Designing a minibinder against a DUF4304 protein

The target is a DUF4304 domain-containing protein from Nocardioides.

Target sequence: MTTGEASTAKDKVAAILKQRVAPELRAMGFKGSGQNYHLPVPGHFALLGFQKARFGTRHDVMFTINLLACSHADWAALAQTKPYYGEKPIVGAMYPPPVWGQRIGFVMPEPHDHWWHVLDDTDSDALADEVIDALREYGVPALRAHLPAD

Starting binder: MTLQEMYDEFERLEDELFDLPGSEELDALFRRFMAQMAGTEEMEWVIRNYEQGGDFPVALMLMMRIYPDDPTFSEIFREFLAILRRLLEEKRQ

Folding the sequences together gives this model.
């Protein structure tokens, strides 16, 4: 007999991001909602986005976090040579230097492509704590390190 | 469909796209278009992003920026919307 039959991985991810992670991002100064956030820094793009794996199910979801930093001036110069880059970068897309873009796992200790794996029986609070800790200790500091100092 | 119309529709769907489970039908659609357009620098950029685990929203946004007036892409975008609507209706049950 299982007690978790009514709560799916999909529902848990939605709750983790909306109820636990988003408030912490906003407390760190981010604006945005859902899967896309930015840090208001004059003259810079400073972006943070959640990404779900393409082939999950409502019972088996993996997600990660993409980070991007680039000055407006550097972006304008790149977009001059490749107009299809558009007016602003897309977090999660690959761009050449001087755009800095990275998945969060590569700025954590023992760098690798780190994804959180959510199942119907996942402890949502423990997983939310892991995501928040990764953001606070590694992801957001790495993003800020590519932006001008306060 | 114009670039602005595509962006407006994408913005209306963005949160719903994040909530979708994976779809082999959407993957096949994107791979078909990428194969049709392979061989340009722009499409190789899209393919690299997709192969490195890019999601459906990112792939679609890159294509919208490269092919805003391309009739083949407009057809792909319409097929995407049709599939998406069906998947979202199925998930509401």
């Amino acid at each position: 007999m299982t007690t978790g039959e009514a709560s799916t991985a999909k529902d848990k991810v939605a709750a983790i991001l909306k109820q636990r992670v988003a408030p912490e991002l906003r407390a760190m100064g981010f604006k945005g909602s859902g899967q896309n956030y930015h840090l208001p820094v004059p003259g810079h793009f400073a972006l943070l986005g959640f990404q779900k794996a393409r082939f999950g199910t409502r019972h088996d979801v993996m997600f990660t976090i993409n980070l991007l930093a680039c000055s407006h001036a550097d972006w304008a110069a790149l977009a001059q040579t490749k107009p299809y880059y558009g007016e602003k970068p897309i977090v999660g897309a690959m761009y050449p230097p001087p755009v800095w873009g990275q998945r969060i796992g590569f700025v954590m200790p023992e760098p690798h492509d780190h994804w959180w794996h959510v199942l119907d029986d996942t402890d949502s609070d423990a997983l939310a704590d892991e995501v928040i800790d990764a953001l606070r200790e590694y992801g957001v500091p790495a993003l800020r390190a590519h932006l001008p100092a306060d | 469909m114009t670039l602005q119309e595509m962006y407006d529709e994408f913005e209306r769907l963005e949160d719903e796209l994040f909530d979708l489970p994976g779809s082999e039908e959407l993957d096949a659609l994107f791979r078909r278009f990428m194969a049709q357009m392979a061989g340009t620098e722009e499409m190789e950029w899209v393919i690299r992003n997709y192969e490195q685990g890019g999601d459906f929203p990112v792939a679609l946004m890159l294509m919208m920026r490269i092919y805003p007036d391309d009739p083949t892409f407009s057809e792909i975008f319409r097929e995407f919307l049709a599939i998406l609507r069906r998947l979202l209706e199925e998930k509401r049950q």

All structures and binding effects described here come from computation, not from experiment.

1. Q: The starting binder is our first template, and its Glu24 rests against the target's Phe55. What does arginine in place of Glu24 do? A: The design outperforms the template in silico and replaces it. Arg24 keeps the contact, and the binder's Leu20 and Ser23 now also meet Phe55. Arginine's long side chain may suit an aromatic neighbor better than a carboxylate does.

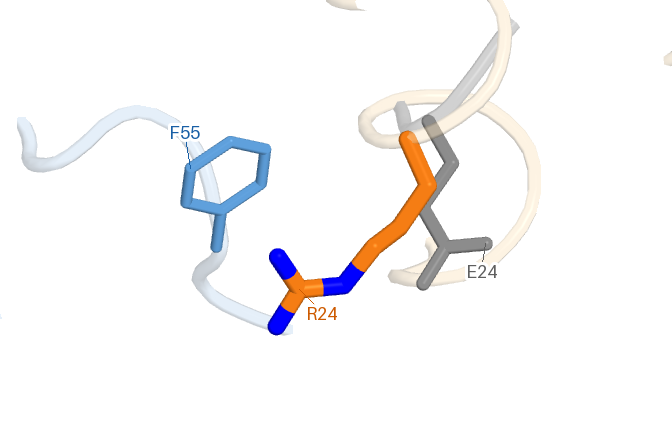
Arginine in place of Glu24 beside target Phe55, with the old side chain gray, the new one orange and target residues blue. Here and below, any dashes link polar atoms that lie close in one sampled model; the description keeps to bonds found in a majority of the models.

2. Q: Nearby in helix 2, the binder's Asp27 also touches target Phe55. How does tyrosine in place of Asp27 fare? A: It scores level with the template and is not kept. Tyr27 still lies against Phe55, but the binder's Leu20 and Ser23 lose hold of that ring, perhaps offsetting new contacts elsewhere.

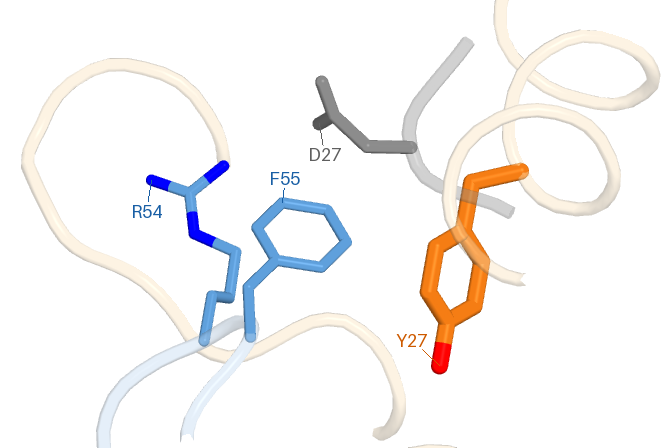
Tyrosine in place of Asp27, with target Arg54 and Phe55.

3. Q: The binder's Phe18, in helix 1, touches target Lys10 and Lys52. Its Trp45, in helix 3, lies against target Tyr84, Tyr85 and Tyr95 and hydrogen-bonds to the Met94 backbone. What follows from histidine in place of Phe18 together with glutamate in place of Trp45? A: The pair scores far above the template, and both mutations are carried forward. His18 meets target Lys52, Gly56 and Thr57. Glu45 forms a salt bridge with target Lys82 and hydrogen bonds with Tyr84 and Tyr85, while the binder's Glu14 and Asp19 pair with target Lys52 and Lys10. Better polar matching is a plausible cause, though this design cannot separate the two mutations.

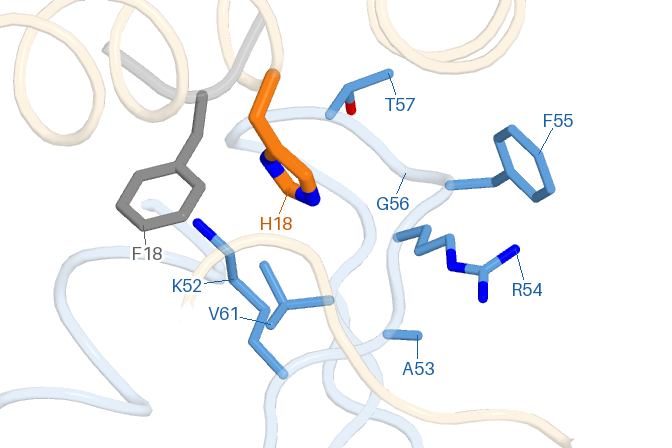
Histidine in place of Phe18, with target Lys52 through Thr57 and Val61.

4. Q: In helix 4, the binder's Leu62 sits on target Ile90 and Ala93. What comes of alanine in place of Leu62? A: It is predicted to destabilize the complex greatly, so the template stands. Ala62 only grazes Ile90. A methyl group is probably too short to cover this hydrophobic patch.

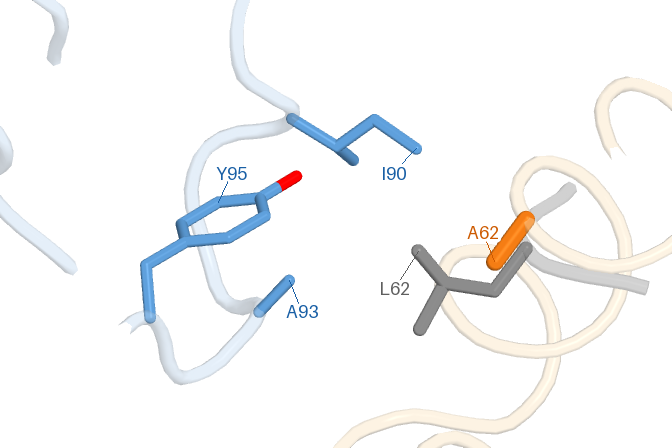
Alanine in place of Leu62, with target Ile90, Ala93 and Tyr95.

5. Q: The binder's Glu42 leans on target Tyr84 from helix 3. What about proline in place of Glu42? A: This design underperforms in silico and is dropped. Pro42 still touches Tyr84, but distant binder contacts with target Lys52 disappear. Proline lacks a backbone amide hydrogen and may distort the helix.

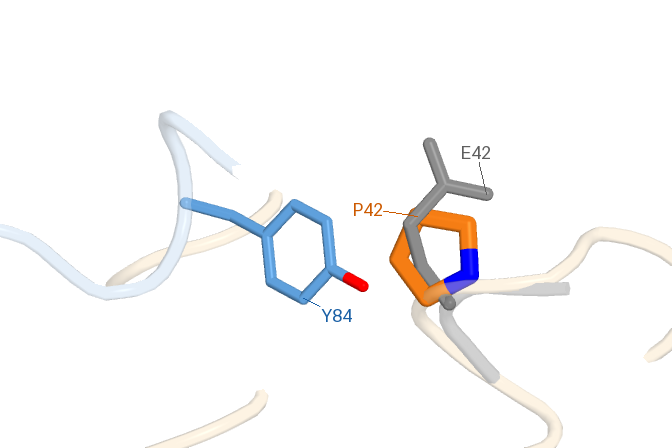
Proline in place of Glu42, with target Tyr84.

6. Q: The binder's Glu45 bonds with target Lys82, Tyr84 and Tyr85. Its Arg65, in helix 4, touches target Ile90 and hydrogen-bonds to the backbone of Tyr85 and Lys88. How do phenylalanine in place of Glu45 and tyrosine in place of Arg65 perform together? A: They score far below the template, and neither is kept. Phe45 nestles against target Tyr84, Tyr85 and Tyr95, and Tyr65 against Gly86 and Ile90, but the polar bonds at both positions are gone. Ring packing apparently cannot replace them, although each mutation's share is unknown.

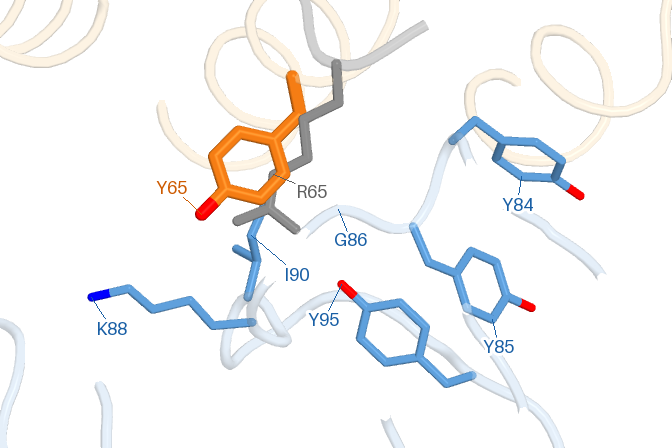
Tyrosine in place of Arg65, with target Tyr84, Tyr85, Gly86, Lys88, Ile90 and Tyr95.

7. Q: The binder's Leu62 covers target Ile90 and Ala93. What happens with glutamine in place of Leu62? A: The design scores below the template and is set aside. Gln62 makes only faint contact with either residue. Taken with the alanine result, this suggests the patch needs both bulk and nonpolar character.

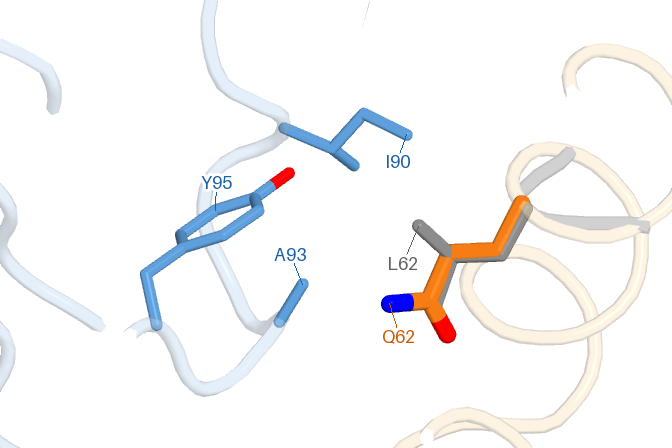
Glutamine in place of Leu62, with target Ile90, Ala93 and Tyr95.

8. Q: The binder's Gln52 touches target Met94, while its Lys91, in helix 5, has no lasting target contact. What do arginine in place of Gln52 and alanine in place of Lys91 bring? A: Together they are predicted to destabilize the complex, and both are discarded. Arg52 still touches Met94, and Ala91 stays clear of the target. Some helix 1 contacts fade, but nothing at the mutated positions explains the result.

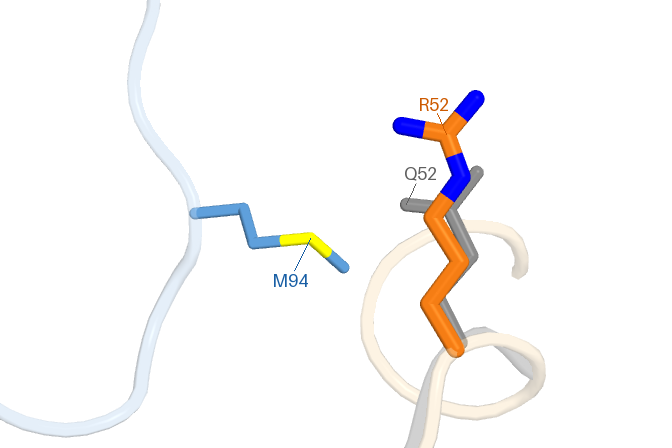
Arginine in place of Gln52, with target Met94.

9. Q: At the end of helix 3, the binder's Gly53 hydrogen-bonds through its backbone to target Gln51 and Arg103. What is the effect of methionine in place of Gly53? A: The mutation is predicted to stabilize the complex, and this design becomes the template. Met53 preserves both bonds and adds packing against target Gly92 and Met94. Its flexible, nonpolar side chain likely fills space that glycine leaves empty.

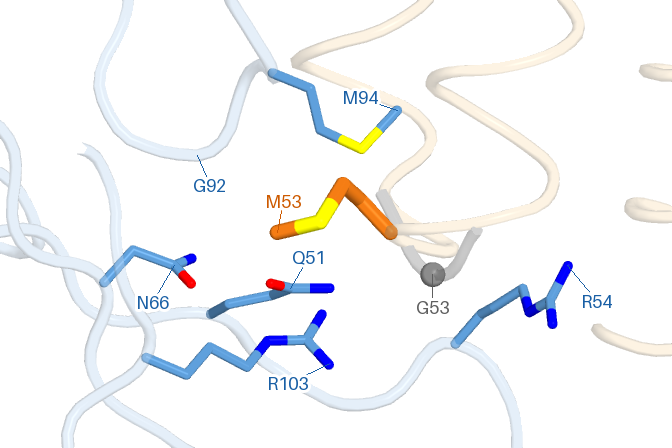
Methionine in place of Gly53, with target Gln51, Arg54, Asn66, Gly92, Met94 and Arg103.

10. Q: In this template, the binder's Asp27 touches target Phe55 and also forms a salt bridge with Arg54. How does leucine in place of Asp27 compare? A: It underperforms in silico by a wide margin and is not retained. Leu27 holds no steady contact with the target. Tyrosine, tolerated in an earlier template, at least kept Phe55, so losing both partners may be what costs so much.

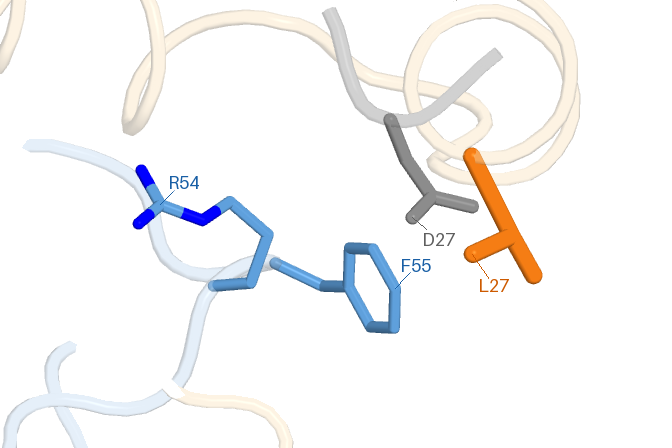
Leucine in place of Asp27, with target Arg54 and Phe55.

11. Q: The binder's His18 contacts target Lys52, Gly56 and Thr57. What does phenylalanine in place of His18, restoring the starting residue, do? A: The design scores about even with the template, so histidine stays. Phe18 additionally reaches target Arg54, Phe55 and Val61, while the binder's Asp15 loses its salt bridge to Lys52. This near tie hints that Glu45 supplied most of the gain in design 3, though the template has since changed.

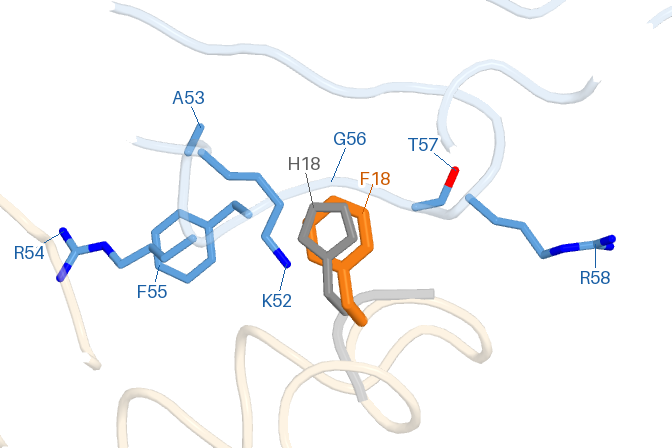
Phenylalanine in place of His18, with target Lys52 through Arg58.

12. Q: The binder's Arg48, in helix 3, just brushes target Met94. What results from glutamine in place of Arg48? A: Predicted binding is essentially unchanged, and the template remains. Gln48 is equally marginal to Met94, so this position probably contributes little.

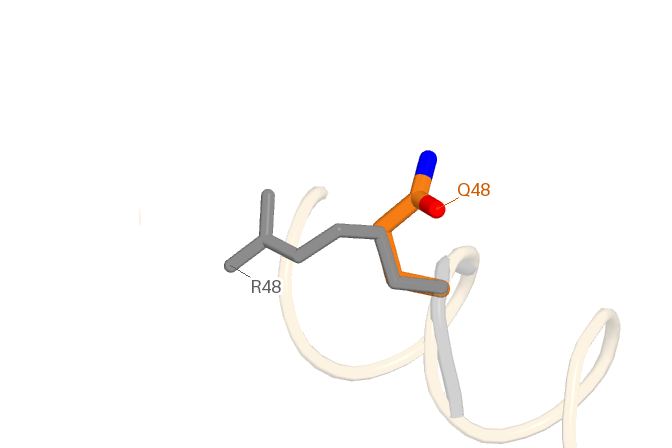
Glutamine in place of Arg48, with no target residue near enough to draw.

13. Q: The binder's Pro21, in a loop, touches target Thr57, and its Arg65 engages target Ile90 and the backbone of Tyr85 and Lys88. What about serine in place of Pro21 with aspartate in place of Arg65? A: The pair is predicted to destabilize the complex severely and is abandoned. The binder shifts on the target, leaving Ser21 skimming target Lys52, Ala53 and Arg54, and Asp65 touching only Gly86. Aspartate cannot donate arginine's hydrogen bonds, and serine may loosen the loop; either could be responsible.

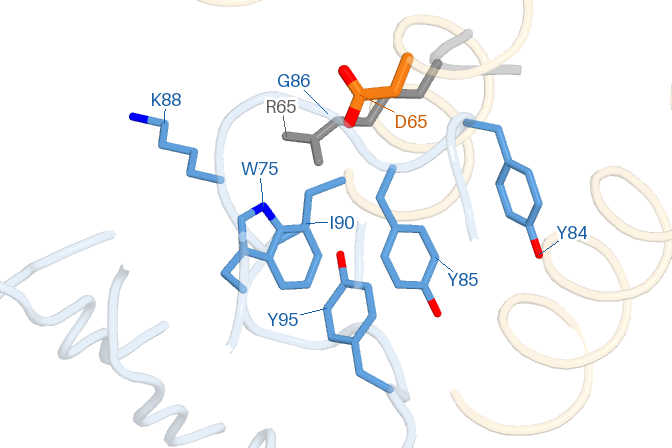
Aspartate in place of Arg65, with target Trp75, Tyr84, Tyr85, Gly86, Lys88, Ile90 and Tyr95.

14. Q: The binder's Arg31, in helix 2, lies close to another positive charge, target Arg54. How does glutamine in place of Arg31 fare? A: It scores below the template, so arginine stays. Gln31 removes the like-charge pairing and makes no stable target contact. Relieving repulsion would ordinarily help, and the contacts offer no clear explanation.

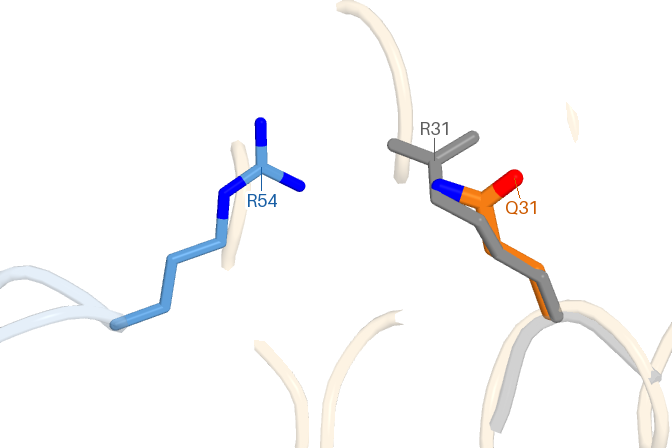
Glutamine in place of Arg31, with target Arg54.

15. Q: From helix 3, the binder's Asn49 rests on target Ala93 and Met94 and hydrogen-bonds to the Met94 backbone. What does glycine in place of Asn49 do? A: The design underperforms in silico and goes no further. Gly49 scarcely reaches Met94. The lost packing and hydrogen bond are the likely cause, and glycine may also weaken the helix.

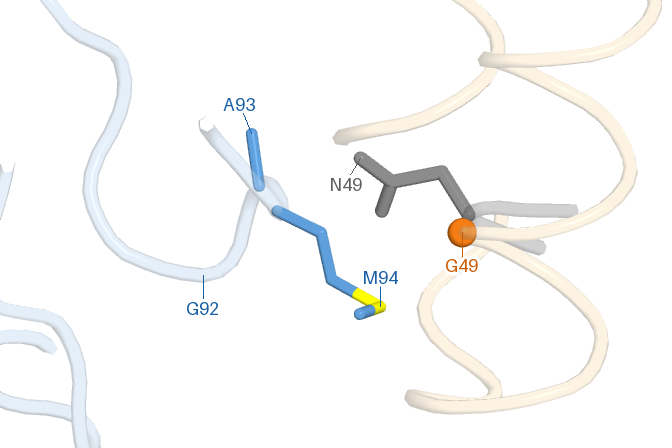
Glycine in place of Asn49, with target Gly92, Ala93 and Met94.

16. Q: The binder's His18 lies among target Lys52, Gly56 and Thr57. What comes of tyrosine in place of His18? A: It performs on a par with the template in silico and is not adopted. Tyr18 adds contact with target Val61 and a hydrogen bond to the Asp60 backbone, but the binder's Glu14 and Asp15 lose their salt bridges to Lys52. As with phenylalanine, gains and losses seem to cancel.

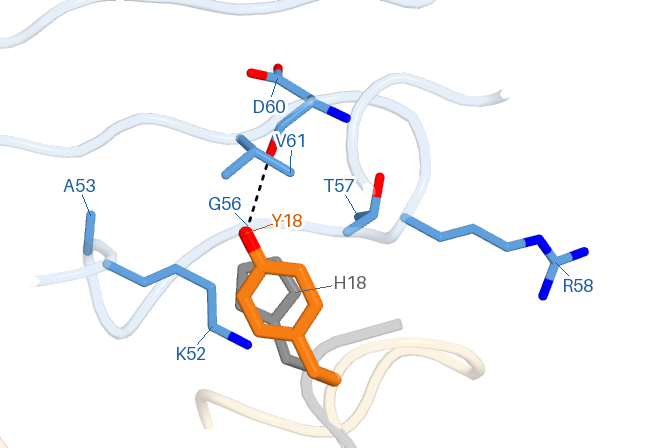
Tyrosine in place of His18, with target Lys52, Ala53, Gly56, Thr57, Arg58, Asp60 and Val61.

17. Q: The binder's Glu42 touches target Tyr84. What happens with phenylalanine in place of Glu42? A: This design scores far below the template and is not kept. The prediction finds no reliable binding arrangement, so new contacts cannot be read. Both replacements tried here remove a negative charge, which may matter, but the reason remains uncertain.

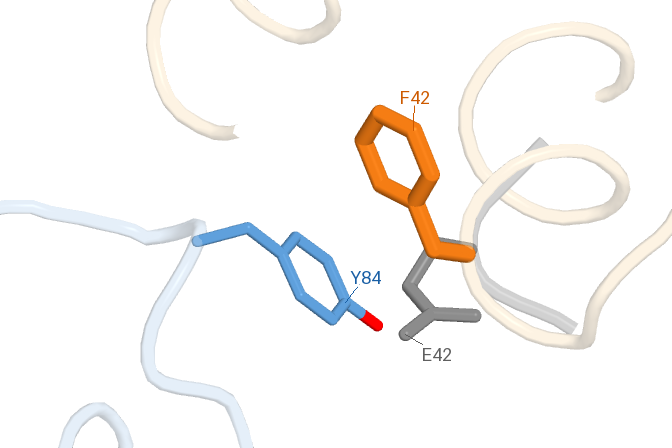
Phenylalanine in place of Glu42, with target Tyr84.

The best design overall is design 9, carrying His18, Arg24, Glu45 and Met53. It far outperforms the starting binder in silico, and its interface is predicted with confidence.

Final binder: MTLQEMYDEFERLEDELHDLPGSRELDALFRRFMAQMAGTEEMEEVIRNYEQMGDFPVALMLMMRIYPDDPTFSEIFREFLAILRRLLEEKRQ

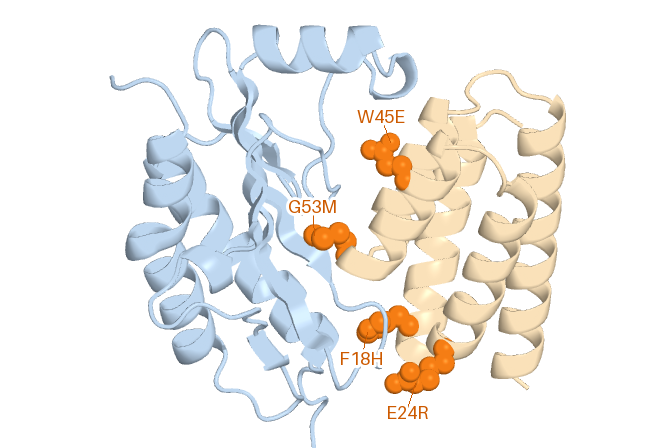
The whole final complex, with the target pale blue, the binder pale orange and side chains that differ from the start as orange spheres.

So what does this target want? Around its Ile90 to Met94 loop, the predictions favor nonpolar bulk from the binder's Leu62 and Met53, alongside Val58 and Met61, with Asn49 bonding to the target backbone. Near target Lys82, Tyr84 and Tyr85, they favor glutamate at binder positions 42 and 45 and the hydrogen-bond donor Arg65, although 45 and 65 were only changed in double mutations.

At target Arg54 and Phe55, the predictions favor the binder's Arg24 and a residue at 27 that stays in contact, such as aspartate. The binder's acidic Glu14, Asp15 and Asp19 complement target Lys10 and Lys52 in the model, though none was mutated. Binder position 18 accepts histidine, phenylalanine or tyrosine, and 48 accepts arginine or glutamine.

In the binder, the predictions argue against a small or polar residue at 62, glycine at 49, leucine at 27, proline or phenylalanine at 42, and glutamine at 31. They also caution against giving up the polar bonds at 45 and 65 together for aromatic packing.